# Designing a minibinder for a cyanobacterial DUF4258 protein

The target is a DUF4258 domain-containing protein from Cyanophyceae. Its site combines a helical stretch of histidines and charged residues, strands bearing hydrophobic side chains, and polar loops.

Target sequence: MTQHLSDYQNRSIRLSKERLAHILEHPEMVELASQIAKVLQEPQVVRQSSSDRRVQLYYCYYEQSMVGAKWLCVVVKHLPDDALIITAYLTDKIKQGVDLWQNQ

Starting binder, 79 residues: MSKELKKLRKKYKKFKEKIEKEAKKVKAKKEKEELELLADVLEVFAEEDIFEGKSPDYLKKLLKKIKKEFDEIIKKAKQ

Predicted structure:
């Protein structure tokens, strides 16, 4: 069923069953799915997609993931009356470019 | 970027275009939205710095998964 999560600016972000299933096809994401809400609420970095201005990438660093220390990236598309998670994944480095947010 | 990665990135862009073309034909609102989001995944990952940050194996597996998702959505849209 579709979940509704809040981000650091109190925007409602939905996570559909289909998007969650897509994310969980990677085994390393199974233990981290519960952290998606925290990444949205308390991101360490938020970067804008260079290919689509509506898309933002929310990051938190996790030292003890199944595959070691990694950034968890949650990818969100923001529309005028909606916002939804496209995907989420682990990465060694954050996207370069314009900082929309840093937790300082 | 390696020659292998450049060829794979081109496949990402081509498949994104295929998804977008098929999404225009779909009448069902839910399946149309799902196709558009699937194309968005390919577009985001095809960004050069993101693409170069992943192994070829990771990127090949992701593309295969997206193609499988695409086929499933198209089947639902025909029902």
């Amino acid at each position: 069923m579709t979940q509704h999560l809040s981000d650091y600016q109190n925007r409602s972000i939905r996570l559909s069953k289909e998007r969650l299933a897509h994310i969980l096809e990677h085994p390393e994401m199974v233990e981290l799915a519960s952290q998606i809400a925290k990444v949205l609420q308390e991101p360490q970095v938020v970067r804008q997609s260079s290919s689509d201005r509506r898309v933002q990438l929310y990051y938190c660093y996790y030292e003890q993931s199944m595959v070691g220390a990694k950034w968890l990236c949650v990818v969100v598309k923001h529309l005028p009356d909606d916002a939804l998670i496209i995907t989420a994944y682990l990465t060694d480095k954050i996207k370069q470019g314009v900082d929309l947010w840093q937790n300082q | 970027m390696s020659k292998e990665l450049k060829k794979l990135r081109k496949k990402y862009k081509k498949f994104k275009e295929k998804i977008e073309k098929e999404a225009k034909k779909v009448k069902a609102k839910k399946e149309k939205e799902e196709l558009e989001l699937l194309a968005d995944v390919l577009e985001v990952f095809a960004e050069e710095d993101i693409f170069e940050g992943k192994s070829p194996d990771y990127l090949k597996k992701l593309l295969k998964k997206i193609k499988k998702e695409f086929d499933e959505i198209i089947k639902k849209a025909k029902q």

Structures and outcomes here are computed, not measured: each effect reflects how a prediction model rates the interface. Every variant carries replacements in the parent sequence, the best binder so far, and is compared with it. The parent changes only where stated.

## The target's loops and neighbouring charges

What does K54I do to complex formation? In a binder loop, K54 rests on target Y89 and hydrogen-bonds to the L90 backbone.

Complex formation is predicted to be essentially unaffected. Isoleucine keeps the Y89 contact without the hydrogen bond, whose loss may be offset by new packing from binder F45 and I50.

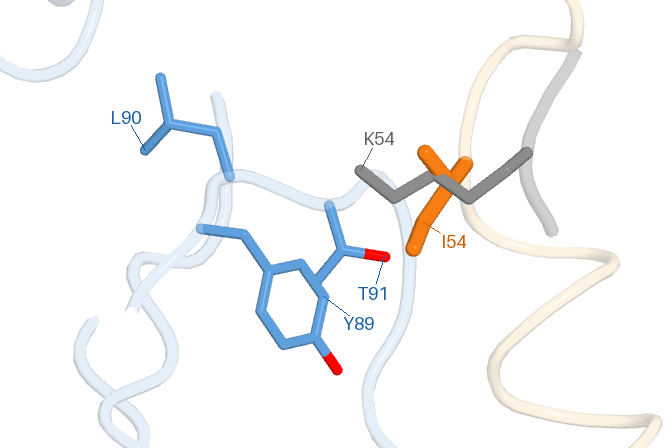
K54I is shown with the old side chain gray, the new one orange, and target Y89, L90 and T91 blue. These views use one predicted model apiece and draw its polar contacts as dashes; the text goes by what most predictions agree on, which may be fewer bonds.

Is the E47L variant going to bind worse? Binder loop residue E47 hydrogen-bonds to target S49, S50 and S51 and forms a salt bridge with K95.

Yes, far worse in the prediction, with no reliable placement of the binder. Leucine cannot make any of those polar bonds, which probably explains the loss.

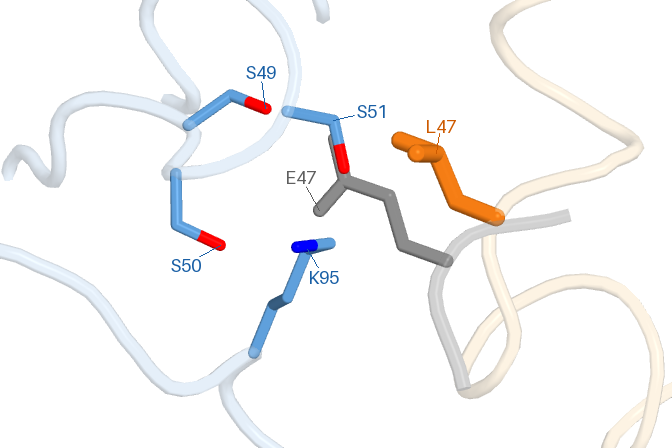
E47L is shown with target S49, S50, S51 and K95.

Would I regret ordering D40N? On the binder's second helix, D40 pairs with target K77, touches I86 and lies near the similarly charged D52.

Probably; predicted binding gets worse. The binder docks differently, with N40 against target M1 and hydrogen-bonded to Q3. The salt bridge may help hold the original arrangement.

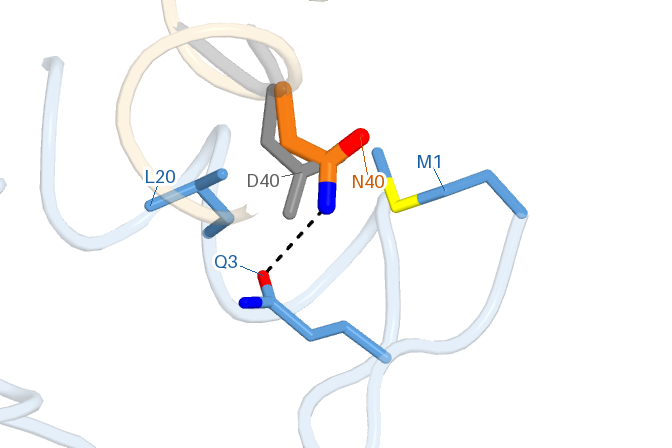
D40N appears near target M1, Q3 and L20, with the old binder laid onto the new pose.

How does E43L + E47I + D49E affect complex formation? Binder E43 touches target S51, E47 holds the serine loop and K95, and D49 bonds to K95 and the Q96 backbone.

Complex formation is predicted to be strongly disfavoured, and no dependable structure emerges. Losing E47 could be enough, judging by E47L, but the replacements are not separated here.

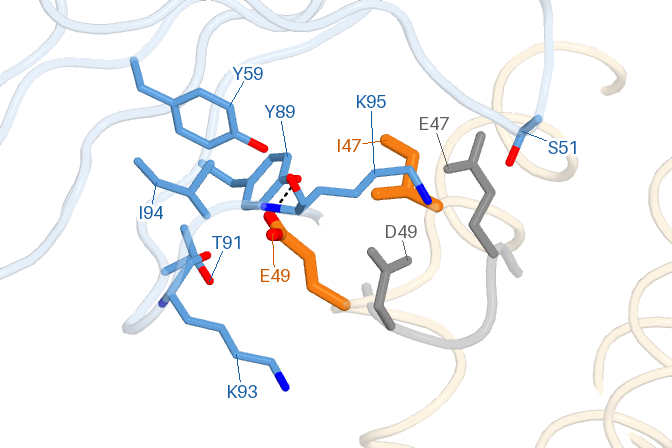
E47I + D49E is shown with target residues including S51, Y89 and K95.

Will E34Y + E43Q + E69Y weaken binding? Binder E34 lies against target E18, and E43 against S51. On the fourth helix, E69 pairs with target R19 and hydrogen-bonds to H22.

Yes, modelled binding is much weaker, and the binder's position becomes uncertain. Lost E69 bonds or the bulk of two tyrosines may outweigh any relief of repulsion from target E18 and D52.

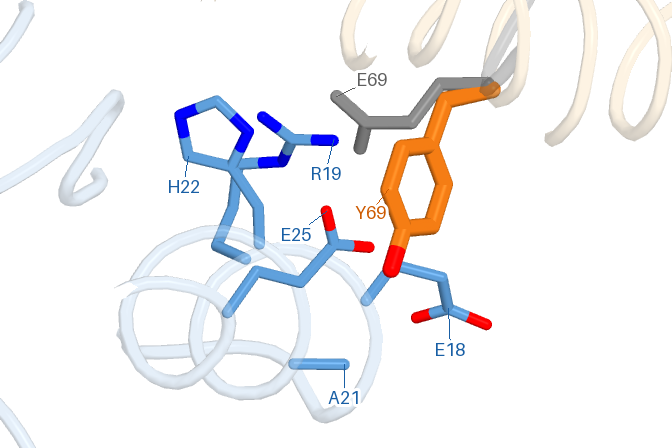
E69Y appears near target R19, H22 and E25, with the variant laid onto the earlier design's pose.

## The hydrophobic patch and the histidines

Is L37I something I'd regret ordering? L37, on the binder's second helix, sits against target R19 and L84.

No, it improves predicted binding and joins the parent sequence. Isoleucine keeps both contacts and also reaches target I86, so branching closer to the backbone seems to fit this patch better.

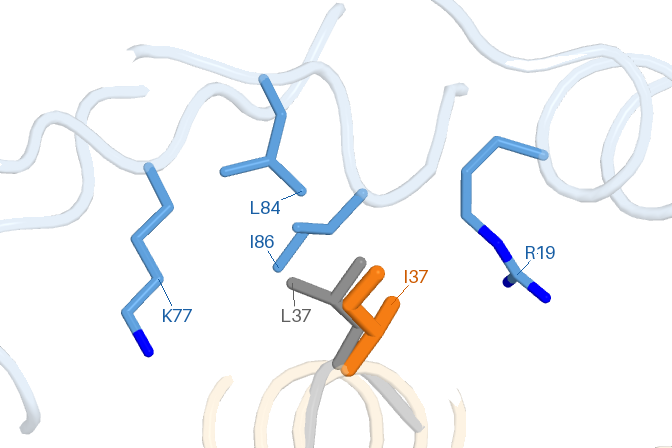
L37I is shown with target R19, K77, L84 and I86.

What happens to complex formation with Y58H? Y58, on the binder's fourth helix, leans on target H26.

Complex formation is predicted to be strongly disfavoured. Histidine finds no stable partner, and binder V41 loses contact with target T87. In this parent, the larger ring may be needed to support the helix against H26.

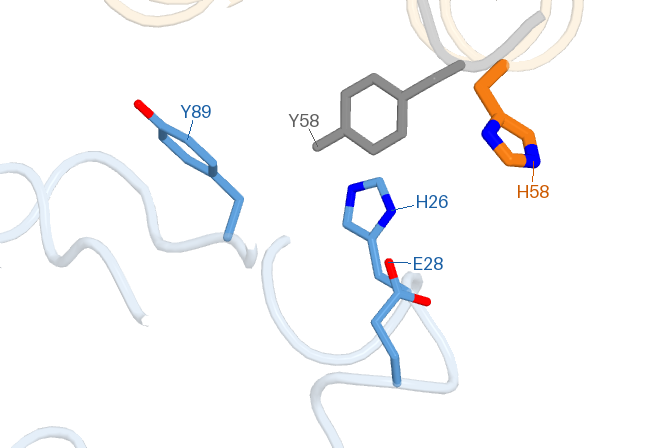
Y58H is shown with target H26, E28 and Y89.

Is the I37Q variant going to bind worse? Binder I37 nestles among target R19, L84 and I86.

Yes, it is expected to bind far worse. Glutamine retains only L84, and binder K30 loses its salt bridge to target E18. A polar amide probably suits this greasy patch poorly.

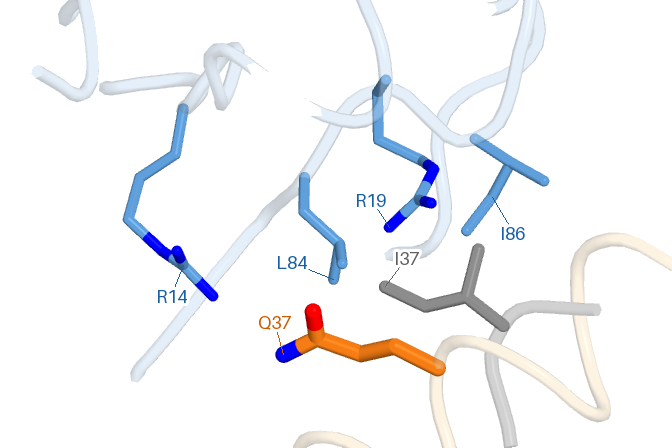
I37Q is shown with target R14, R19, L84 and I86.

Would E69R be an order to regret? In this parent, binder E69 hydrogen-bonds to target H22.

Probably; computed binding gets much worse. Arginine gives up that bond and only grazes target E18. A positive charge is likely unwelcome so near target R19.

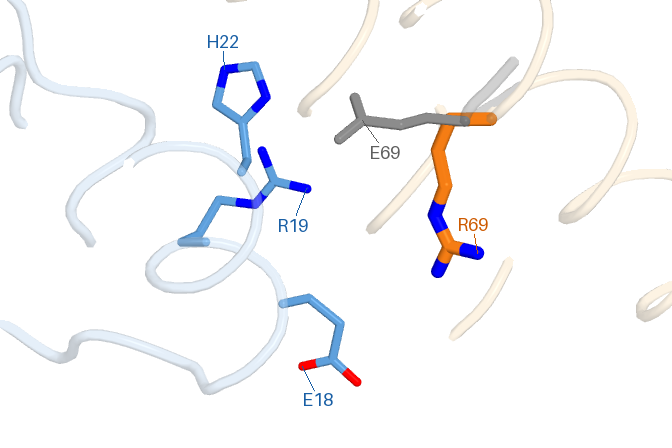
E69R is shown with target E18, R19 and H22.

## The binder's loops and third and fourth helices

What does E47N + I50L + K65R do to complex formation? Binder E47 grips the target's serine loop and K95, I50 brushes L57, Y89 and K95, and K65 pairs with E25.

Complex formation is predicted to be disfavoured. L50 settles on target Y89 and R65 adds A21, but N47 keeps only a faint contact with K95. Losing the serine bonds plausibly outweighs the added packing, though no replacement is isolated.

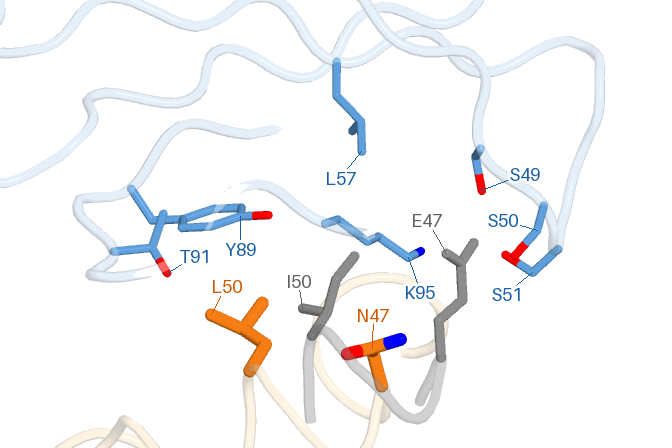
E47N + I50L is shown with target residues including S49, S50, S51, Y89 and K95.

Will K54V + K61L + L62E bind worse? Binder K54 bonds to the target's L90 backbone; on the fourth helix, K61 has no regular partner and L62 hardly reaches target H22.

No, it is predicted to bind better, and all three replacements enter the parent sequence. V54 rests on target Y89, L61 covers H26, and E62 hydrogen-bonds to both H22 and H26. Binder E52 also gains a salt bridge to target K93. Fuller engagement of the histidines may explain the gain, but the credit belongs to the group.

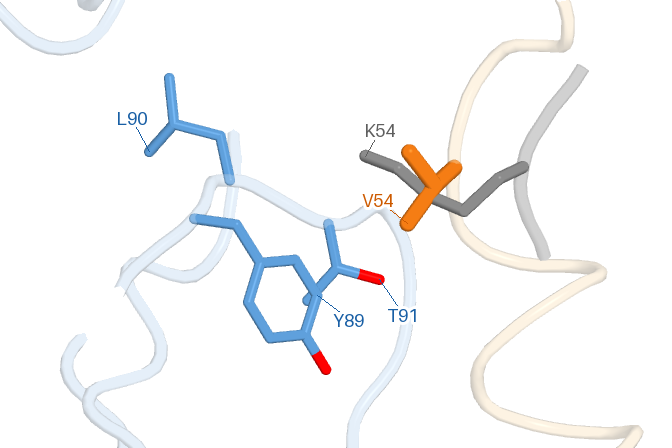
K54V is shown with target Y89, L90 and T91.

Would I regret ordering G53Y + Y58L + K65R? The backbone of binder G53 bonds to target T91 and D92. Y58 touches target H26, E28 and Y89, while K65 lies along H22, E25 and H26, hydrogen-bonding to both histidine residues.

Probably; predicted binding falls sharply. Y53 meets target K93 but loses the backbone bonds, L58 scarcely reaches E28, and R65 leaves the histidines for E25. Any of these losses could contribute.

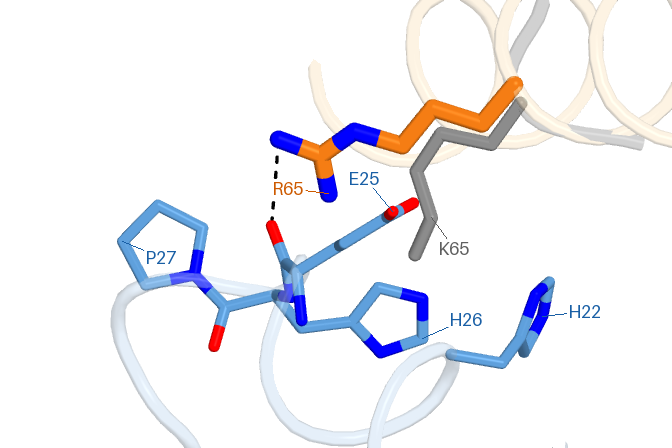
K65R is shown with target H22, E25, H26 and P27.

## The target's helical edge and adjoining strands

How does E34D affect complex formation? E34, on the binder's second helix, sits near the like charge of target E18.

It is predicted to leave complex formation about the same. The shorter aspartate makes no lasting contact, suggesting that this position contributes little.

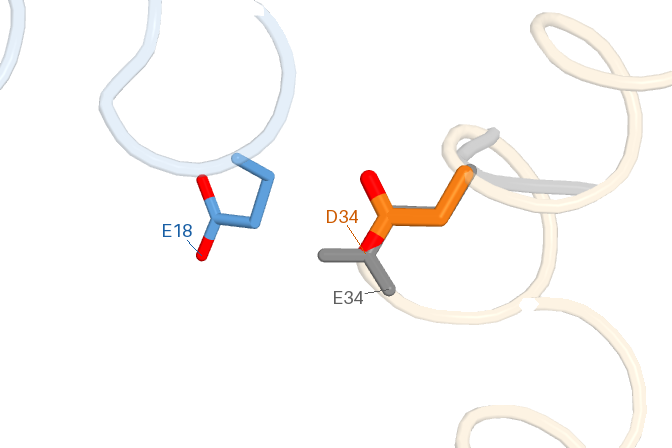
E34D is shown with target E18.

Is the K65I variant going to bind worse? Binder K65 touches target H22, E25 and H26, with hydrogen bonds to H26 and the H22 backbone.

No, modelled binding is better, and K65I is carried forward. Isoleucine keeps the packing without those bonds, while binder Y58 gains a hydrogen bond to the target's A88 backbone and F45 meets T87. A shorter, uncharged side chain may let the helix settle better.

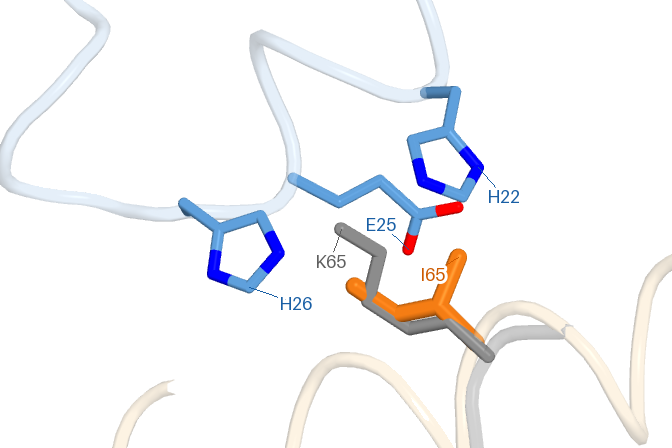
K65I is shown with target H22, E25 and H26.

Is E69D something I'd regret ordering? Binder E69 pairs with target R19 and both touches and hydrogen-bonds to H22.

Not really; predicted binding is about unchanged. Aspartate loses the salt bridge but keeps the H22 hydrogen bond and the negative charge, which may be all this position needs.

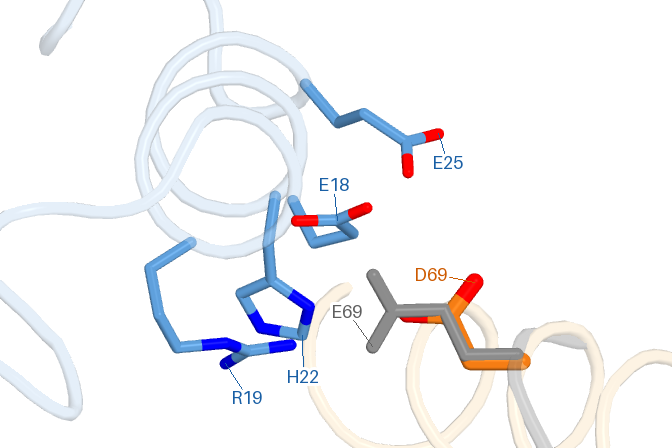
E69D is shown with target E18, R19, H22 and E25.

What does I37Y do to complex formation? Binder I37 still contacts target R19, L84 and I86.

Complex formation is predicted to be disfavoured. Tyrosine touches only L84, probably because its ring is too large to sit where isoleucine does.

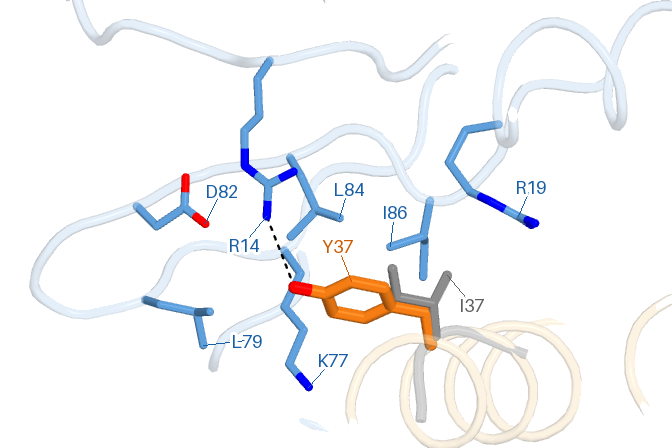
I37Y is shown with target residues including R19, L84 and I86.

Will the E34H variant bind worse? Binder E34 remains close to the negatively charged target E18.

No, about equally, according to the prediction. Histidine rests on E18 and hydrogen-bonds to it, so the contacts alone do not explain the lack of gain.

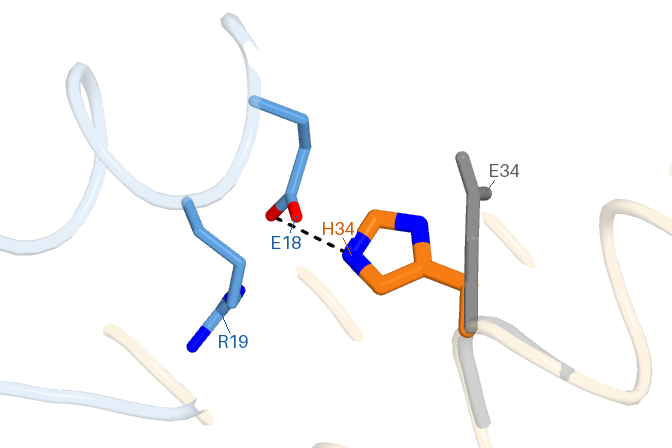
E34H is shown with target E18 and R19.

Would I regret ordering I65T? Binder I65 lies against target H22, E25 and H26.

Not really; computed binding stays about level. Threonine touches only E25, suggesting that being compact and uncharged matters more here than covering the histidines.

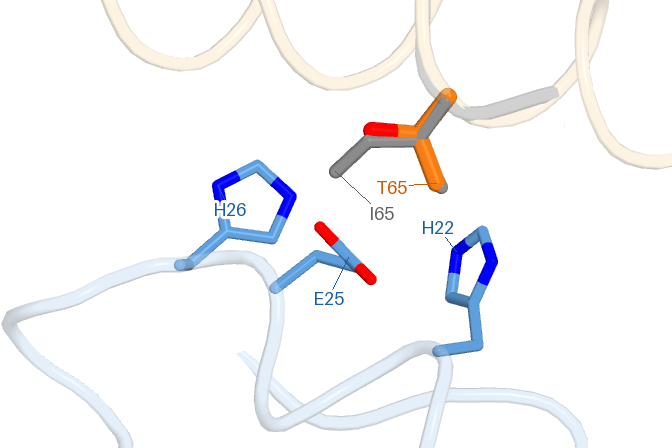
I65T is shown with target H22, E25 and H26.

How does Y58H affect complex formation in the current parent? Binder Y58 now touches target H26, E28 and Y89 and bonds to the A88 backbone.

This time complex formation is predicted to be largely unaffected. Histidine sits on H26 and hydrogen-bonds to it and to E28. Binder L61, E62 and I65 may now steady the helix enough to tolerate a replacement that is costly without them.

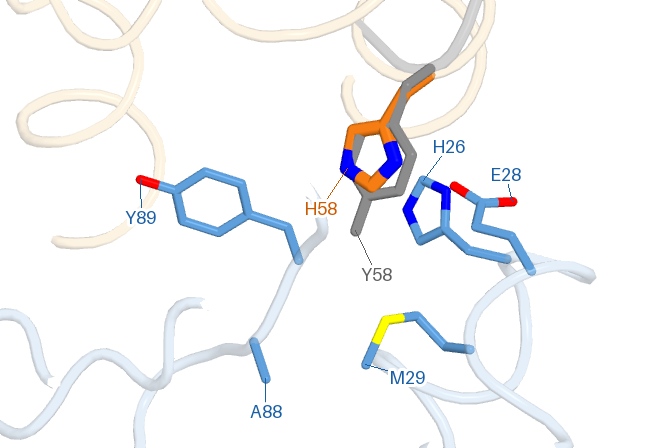
Y58H is shown with target H26, E28, M29, A88 and Y89.

## The whole interface

The best design carries L37I + K54V + K61L + L62E + K65I. It is predicted to bind far better than the start, with a confidently modelled interface.

Final sequence: MSKELKKLRKKYKKFKEKIEKEAKKVKAKKEKEELEILADVLEVFAEEDIFEGVSPDYLKLELKIIKKEFDEIIKKAKQ

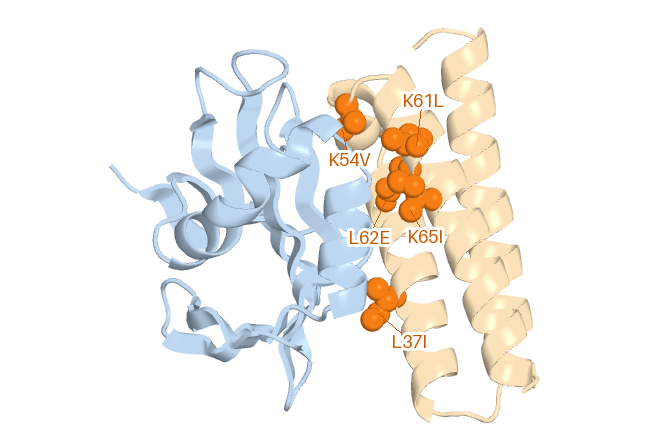
The final complex shows the target in pale blue and the binder in pale orange, with side chains that differ from the start as orange spheres.

What does this target want from a binder? The predictions favour a hydrophobic centre bordered by well-placed acids. Binder position 37 does best with isoleucine against target L84 and I86, while V41, V44 and F45, none of them varied, continue the packing along the strands. Binder E47 serves the target's serine loop and K95, D40 pairs with K77, and either acid at 69 reaches H22.

Around the target's histidines, the predictions favour binder L61 and E62, assessed only together with V54, and a compact, uncharged residue at 65. Tyrosine is the safer choice at 58, since histidine's success appears to depend on its neighbours. Position 34 tolerates aspartate or histidine.

The replacements to avoid, by these predictions, are those that remove the acid at binder position 40 or 47, reverse the charge at 69, or put a polar or bulky aromatic side chain at 37.